The starting design is a nanobody directed at the bacterial iron-sulfur cluster assembly protein CyaY. It lies across the target's strands with all three CDR loops engaged, while its framework meets a short helix alongside them.

Target: MDEATFLVAAEATMQQLEAAIEMAAEAADVDVDIDLQAGGVLQLTFEDDSQIIINRHAVAREIWVAARSGGFHFRPEGNQWRGTRDGQDLWSMLTTLISQQVGTTLKLIR

Starting nanobody: QVQLVETGGGLVQAGGSLRLSCATSGFTSRNTDLGWYRQAPGKERELVASIFDGGYINYADSVKGRFTISRDNAKNTISLEMNSLKPDDTAVYYCNIYNLLNGDGDNWGQGTQVTVSS

The predicted pose of the binder on its target:
């Protein structure tokens, strides 16, 4: 995938994630500060001041996620984003990470 | 203020080993991925291995099982142990620091040449 196509796909994904996370937090009545910055960094801040940070890395052609449990890398595969270590879906991984951070199961709707 | 110095490159025969080292300074480790990248002639720079804050490690598929990244916080170094080297591993290897909050940090070392001959 060339850089321009990657950036378009990654930016669309970041916008979809922002909207889905906002809706899930509202539906579950949890307080999450959700900030998609002009540079394309999606930053989640939780009540205990912990963070999940999502960004794209153009050189790697990947979406990277920083969370309490580690740094996760996702590569495009068709219309999906798959973990480079274990093939896990980006949306499933974020559902897990966010649910762990807030202490209840959230449902991210694509 | 960020400083990166790569060492350990050289010429090696296929099947051989090399250890690269990168001296780092002038950065904060929170939300930071330290990585080795490489650029072969006529190719774009690619990620080889990275180690995230807290020790979480990612490898490119082409090097899994052959390369090992490690970090020594006391010495402010990251290392790349390269085993079972192949001619396709020939490239300039770069150390890099990437902070996820800044997104576009361009903190590259000067690179070290690795040449693998048959």
């Amino acid at each position: 995938m060339d850089e321009a196509t990657f950036l378009v796909a990654a930016e669309a994904t970041m916008q979809q994630l922002e909207a889905a996370i906002e809706m899930a937090a509202e539906a579950a009545d949890v307080d999450v500060d959700i900030d998609l910055q002009a540079g394309g960094v999606l930053q989640l801040t939780f009540e205990d001041d912990s963070q999940i940070i999502i960004n794209r890395h153009a050189v790697a052609r990947e979406i990277w996620v920083a969370a309490r449990s580690g740094g996760f890398h996702f590569r495009p595969e068709g219309n999906q984003w798959r973990g480079t270590r274990d093939g896990q879906d980006l949306w499933s991984m974020l559902t897990t990470l966010i649910s762990q951070q807030v202490g209840t199961t959230l449902k991210l709707i694509r | 203020q960020v400083q990166l110095v790569e060492t350990g490159g050289g010429l090696v025969q296929a099947g051989g080993s090399l250890r690269l080292s990168c001296a780092t300074s002038g950065f904060t480790s929170r939300n930071t991925d330290l990585g080795w990248y490489r650029q072969a002639p006529g190719k774009e720079r690619e990620l080889v291995a990275s180690i995230f804050d807290g020790g979480y490690i990612n490898y490119a598929d082409s090097v899994k099982g052959r390369f090992t990244i490690s970090r020594d916080n006391a010495k402010n170094t990251i290392s790349l142990e390269m085993n079972s080297l192949k001619p396709d591993d020939t490239a300039v290897y770069y150390c890099n620091i990437y902070n996820l909050l800044n997104g576009d940090g361009d903190n590259w070392g000067q690179g070290t040449q690795v040449t693998v001959s048959s």

All structures here are models, and every effect on binding is a prediction drawn from them. Residues are numbered sequentially along each chain, without an antibody scheme.

The binder's CDR3 covers the target's Ile53, Asn55 and Trp64, while CDR2 follows the target from Gly70 to His73. In the framework, Tyr37, Arg45 and Trp108 gather around the target's Val59, and Glu44 pairs with its Arg61. This design is the first baseline, and any variant that improves on the baseline replaces it.

Y98L replaces a CDR3 tyrosine that rests against the target's His57 and Trp64 and hydrogen-bonds to its Asn55 and the backbone of Arg56. The binder with Y98L is predicted to underperform the baseline by a wide margin. No reliable pose emerges. Leucine keeps hydrophobic bulk but has neither ring nor hydroxyl, and the site probably uses both.

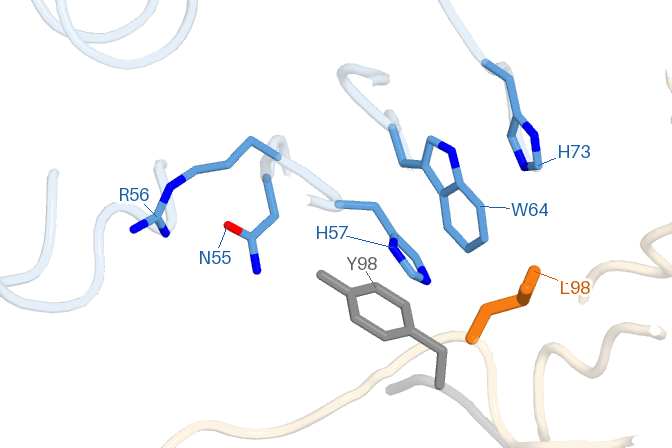
Y98L laid onto the earlier pose near the target's Asn55, His57 and Trp64, with the old side chain gray, the new one orange and target residues blue. Only one of the repeated predictions is pictured each time, with dashes for its possible hydrogen bonds; the description keeps to bonds found in a majority of the models.

S50R alters a CDR2 serine that only grazes the target's His73. The predicted outcome is a less stable complex. Arg50 forms a salt bridge with the target's Glu62 and bonds to His73, but the pose shifts: the binder's Tyr37 loses its hydrogen bond to His57, and its Glu44 approaches the like-charged Glu3. Accommodating so long a side chain appears to cost more than the ion pair returns.

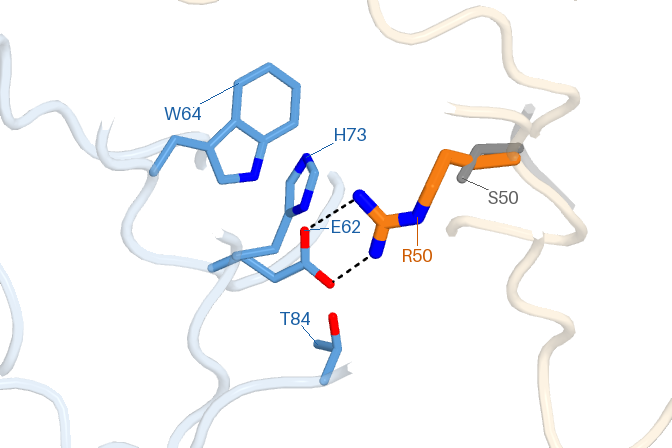
S50R near the target's Glu62 and His73, with the old binder laid onto the new pose.

Y98D puts a carboxylate in place of the tyrosine that spans the target's Asn55, Arg56, His57 and Trp64. In the models, this variant looks like a far worse binder than the baseline. It finds no dependable placement. Aspartate can accept hydrogen bonds, but is presumably too short and too costly to bury here.

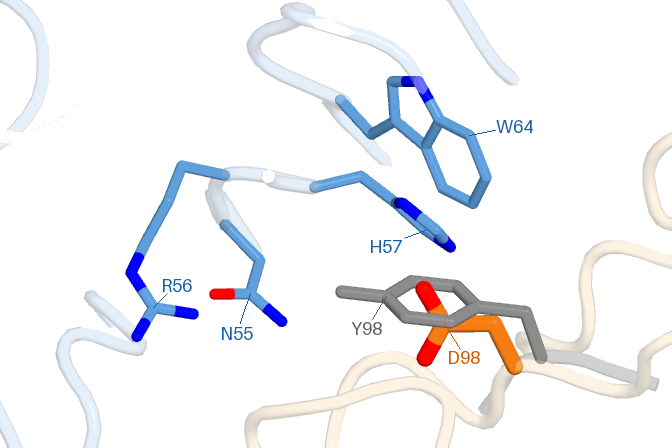
Y98D with the target's Asn55, Arg56, His57 and Trp64.

G103A adds a methyl group to a CDR3 glycine at the fringe of the target's Asn55. On prediction, it seems binding-neutral. Ala103 meets the target's Gly39 and the binder's Asp106 bonds to His57, while the binder's Tyr56 loses its bond to Arg85. Gains and losses may simply cancel, and glycine stays.

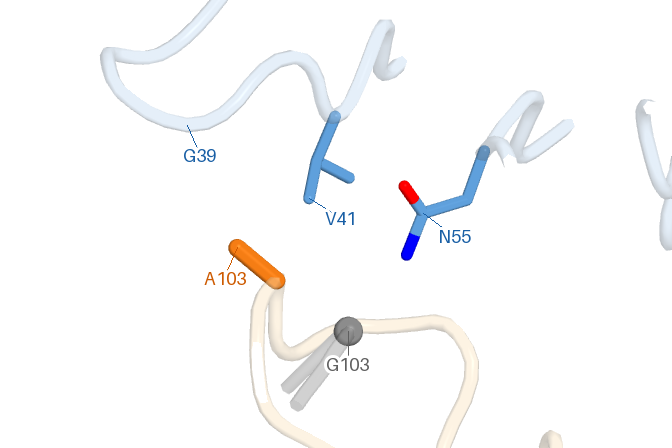
G103A with the target's Gly39, Val41 and Asn55.

L101S shortens a CDR3 leucine that lies on the target's Gln43 and Ile53. The binder with L101S is expected to fall far below the baseline. Ser101 only brushes the target's Gln37, Val41 and Ile53, suggesting that this patch of strand needs nonpolar cover.

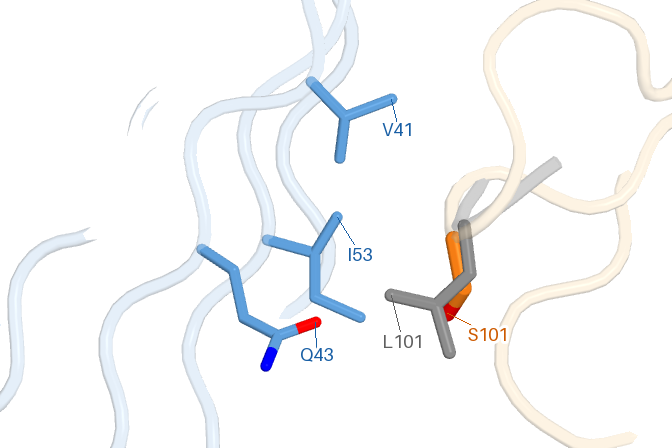
L101S with the target's Val41, Gln43 and Ile53.

L101R gives the same position, over the target's Gln43 and Ile53, a long cationic side chain. The computed result is a strongly destabilized complex. No trustworthy pose remains. Read alongside serine, arginine implies that length cannot stand in for leucine's hydrophobic tip.

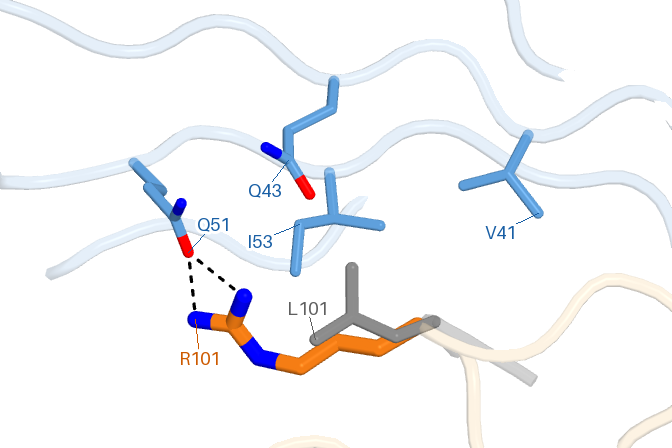
L101R with the target's Val41, Gln43, Gln51 and Ile53.

D33V changes a CDR1 aspartate that sits against the target's Trp64 and hydrogen-bonds to its His73. The modelled variant looks like a better binder and becomes the baseline. Val33 keeps the Trp64 contact, the binder's Ser50 takes over the bond to His73, and its Phe52 settles against both rings. A nonpolar group likely suits the indole better than a partly buried charge, especially when a neighbor can supply the lost bond.

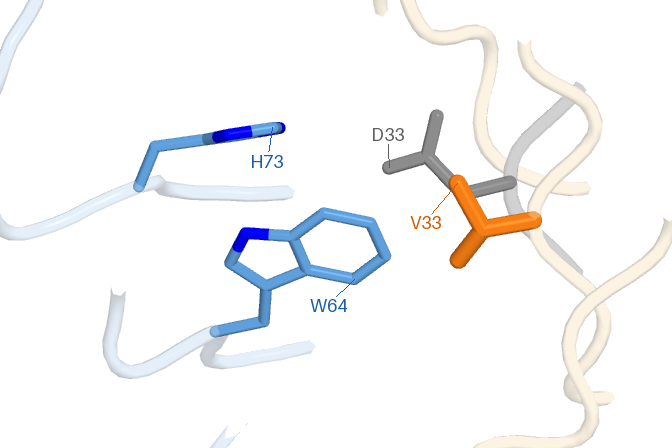
D33V with the target's Trp64 and His73.

Y98L returns on the Val33 background, where the tyrosine still bonds to the target's Asn55 and Arg56 and lies against Asn55, His57 and Trp64. By prediction, it seems to hurt binding severely. Again the pose is unresolved, so valine at 33 apparently cannot compensate for the missing tyrosine.

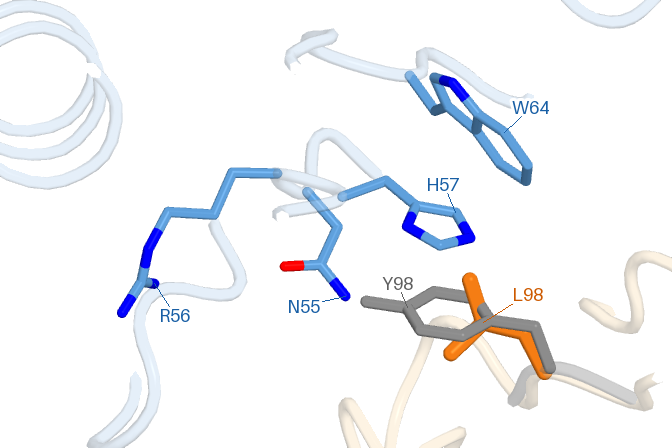
Y98L with the target's Asn55, Arg56, His57 and Trp64.

V33I+N102R enlarges the valine on the target's Trp64 and replaces a CDR3 asparagine that skims its Val41. This binder is predicted to trail the baseline badly. Ile33 still meets Trp64, but Arg102 finds no lasting partner, the binder's Ser50 releases His73, and its Phe52 leaves both rings. Crowding by isoleucine is plausible, though either substitution could be responsible.

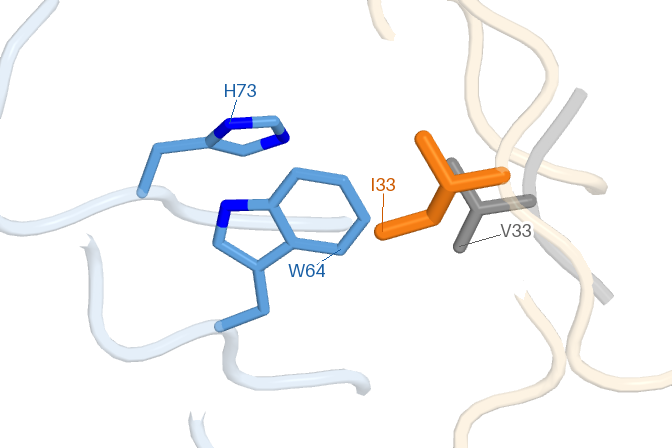
V33I with the target's Trp64 and His73.

F52W expands a CDR2 ring that contacts the target's Trp64, Ala66, Gly71 and His73. The substitution is computed to stabilize the complex and joins Val33 in the baseline. Trp52 retains those contacts, reaches the target's Val65 and hydrogen-bonds to His73. The indole probably fills this shallow surface more completely, while offering a donor that phenylalanine lacks.

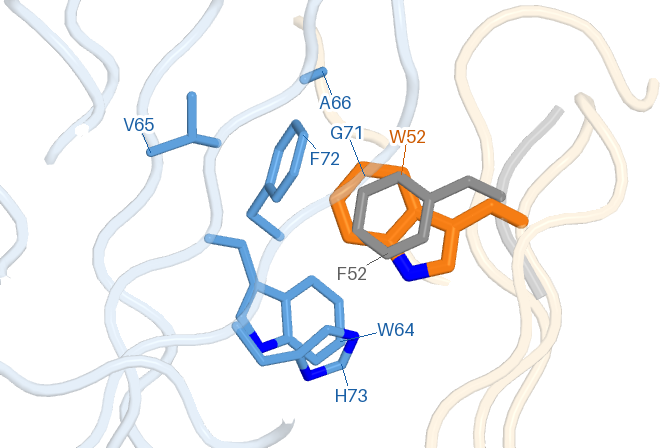
F52W with the target's Trp64, Val65, Ala66, Gly71 and His73.

Y56N+N99H replaces a CDR2 tyrosine that packs and hydrogen-bonds with the target's Gly71 and Arg85, along with a CDR3 asparagine in faint contact with its Asn55. The variant looks like a better binder in the models, and both substitutions enter the baseline. Asn56 keeps the Gly71 contacts, including the backbone bond, but gives up Arg85. His99 remains peripheral, and the binder's Leu101 gains contact with Ile53. These changes do not clearly explain the improvement, and neither substitution can be credited alone.

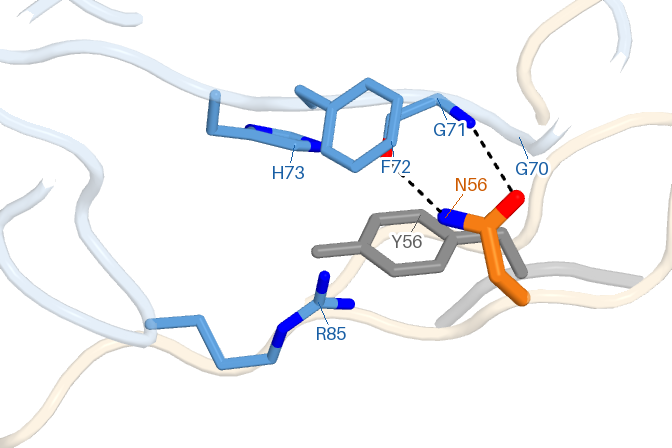
Y56N with the target's Gly70, Gly71, His73 and Arg85.

V33I+S50H adds bulk to the valine against the target's Trp64 and the serine bonded to its His73. Together they seem to hurt predicted binding greatly. Ile33 stays on Trp64, while His50 contacts both rings and bonds to the target's Glu62; the binder's Asn56 no longer packs against Gly71. Two larger residues may overfill this region, but their effects cannot be separated.

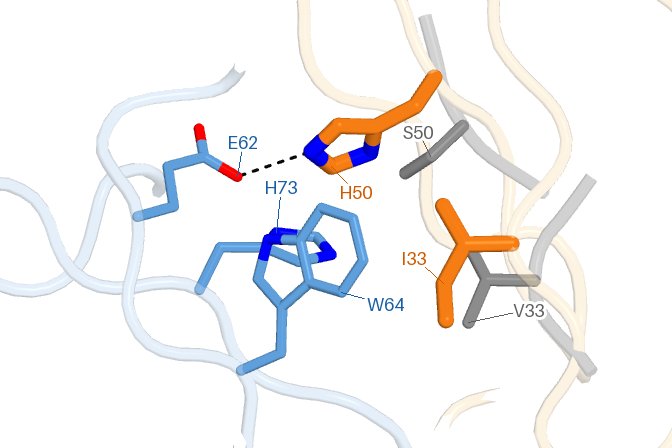
V33I+S50H with the target's Glu62, Trp64 and His73.

N56D charges the asparagine that rests on the target's Gly71 and bonds to its backbone. The binder with N56D is expected to underperform the baseline. Asp56 keeps that bond and gains a salt bridge with the target's Arg85, but the Gly71 packing goes, as does the bond from the binder's Asn58 to Thr84. The ion pair may not repay the cost of desolvating a carboxylate.

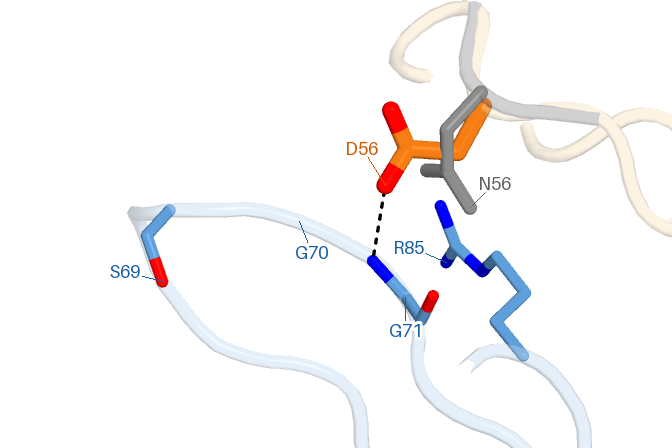
N56D with the target's Gly70, Gly71 and Arg85.

N102G removes the side chain that lightly touches the target's Val41. The predicted effect is to destabilize the complex. Gly102 makes no persistent contact, and the binder's Asn58 again loses Thr84. So little direct contact is forfeited that the cause may lie in a looser CDR3.

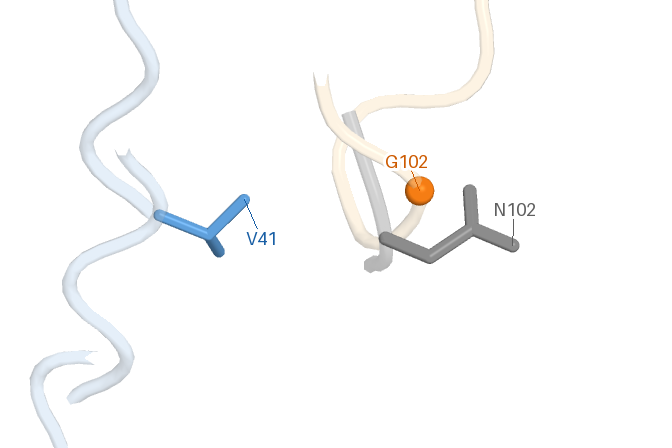
N102G with the target's Val41.

Y98S keeps a hydroxyl but removes the ring lying against the target's Asn55, His57 and Trp64. As modelled, this variant looks like a far worse binder. Ser98 bonds to His57 and touches Trp64, but the Asn55 bond disappears, as does the bond from the binder's Tyr37 to His57. Taken with leucine and aspartate, serine suggests that the site needs a hydroxyl held at the far end of a ring.

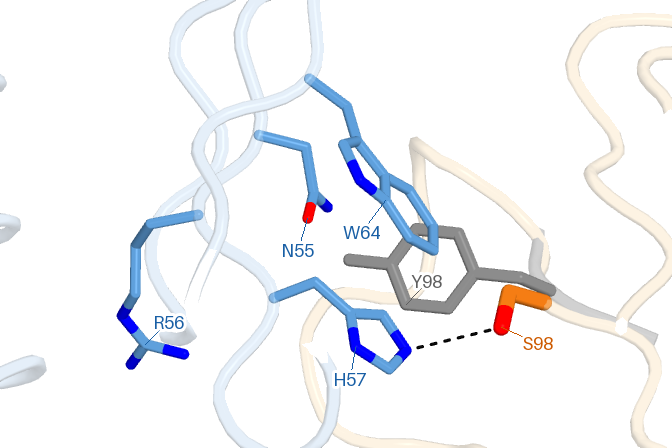
Y98S with the target's Asn55, Arg56, His57 and Trp64.

N31M+L100Y changes a CDR1 asparagine that grazes the target's Ile53 and a CDR3 leucine that covers Ile53 and bonds through its backbone to Asn55. The pair seems, on prediction, to hurt binding heavily. Met31 remains marginal, while Tyr100 keeps leucine's contacts and adds the target's Ala66. The binder's Asn58 loses Thr84, but the contacts account for neither the size of the drop nor which substitution causes it.

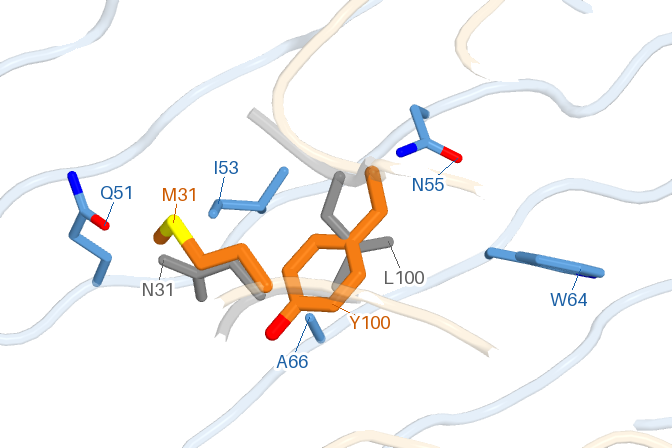
N31M+L100Y with the target's Gln51, Ile53, Asn55 and Ala66.

The best design carries D33V+F52W+Y56N+N99H. It is predicted to bind far better than the starting nanobody, with a confidently modelled interface.

Final nanobody: QVQLVETGGGLVQAGGSLRLSCATSGFTSRNTVLGWYRQAPGKERELVASIWDGGNINYADSVKGRFTISRDNAKNTISLEMNSLKPDDTAVYYCNIYHLLNGDGDNWGQGTQVTVSS

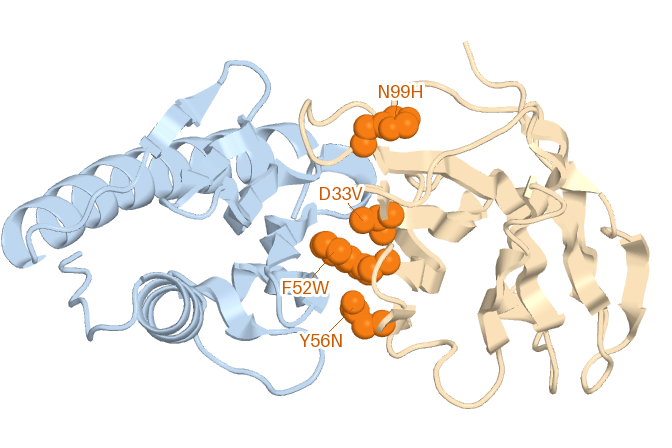
The final complex, with the target pale blue, the binder pale orange and side chains that differ from the start as orange spheres.

The predictions favor a binder that fits closely around the target's Trp64 and His73, with a compact nonpolar valine at 33, a small serine at 50 and a tryptophan at 52. They favor tyrosine at 98, linking the target's Asn55, His57 and Trp64, and leucines at 100 and 101 over its Ile53. Neutral asparagine at 56 suits the target's Gly71 backbone, although its gain comes paired with His99, and asparagine is preferred to glycine at 102. The framework contacts around the target's Val59 and Arg61 persist in the final model but are not tested directly.

The models disfavor giving up the tyrosine at 98, putting polar residues at 101 and adding charge at 50 or 56. Extra bulk at 33 or 100 is suspect, though seen only in combination. On this surface, a new salt bridge is not enough to improve predicted binding when it disturbs the fit nearby.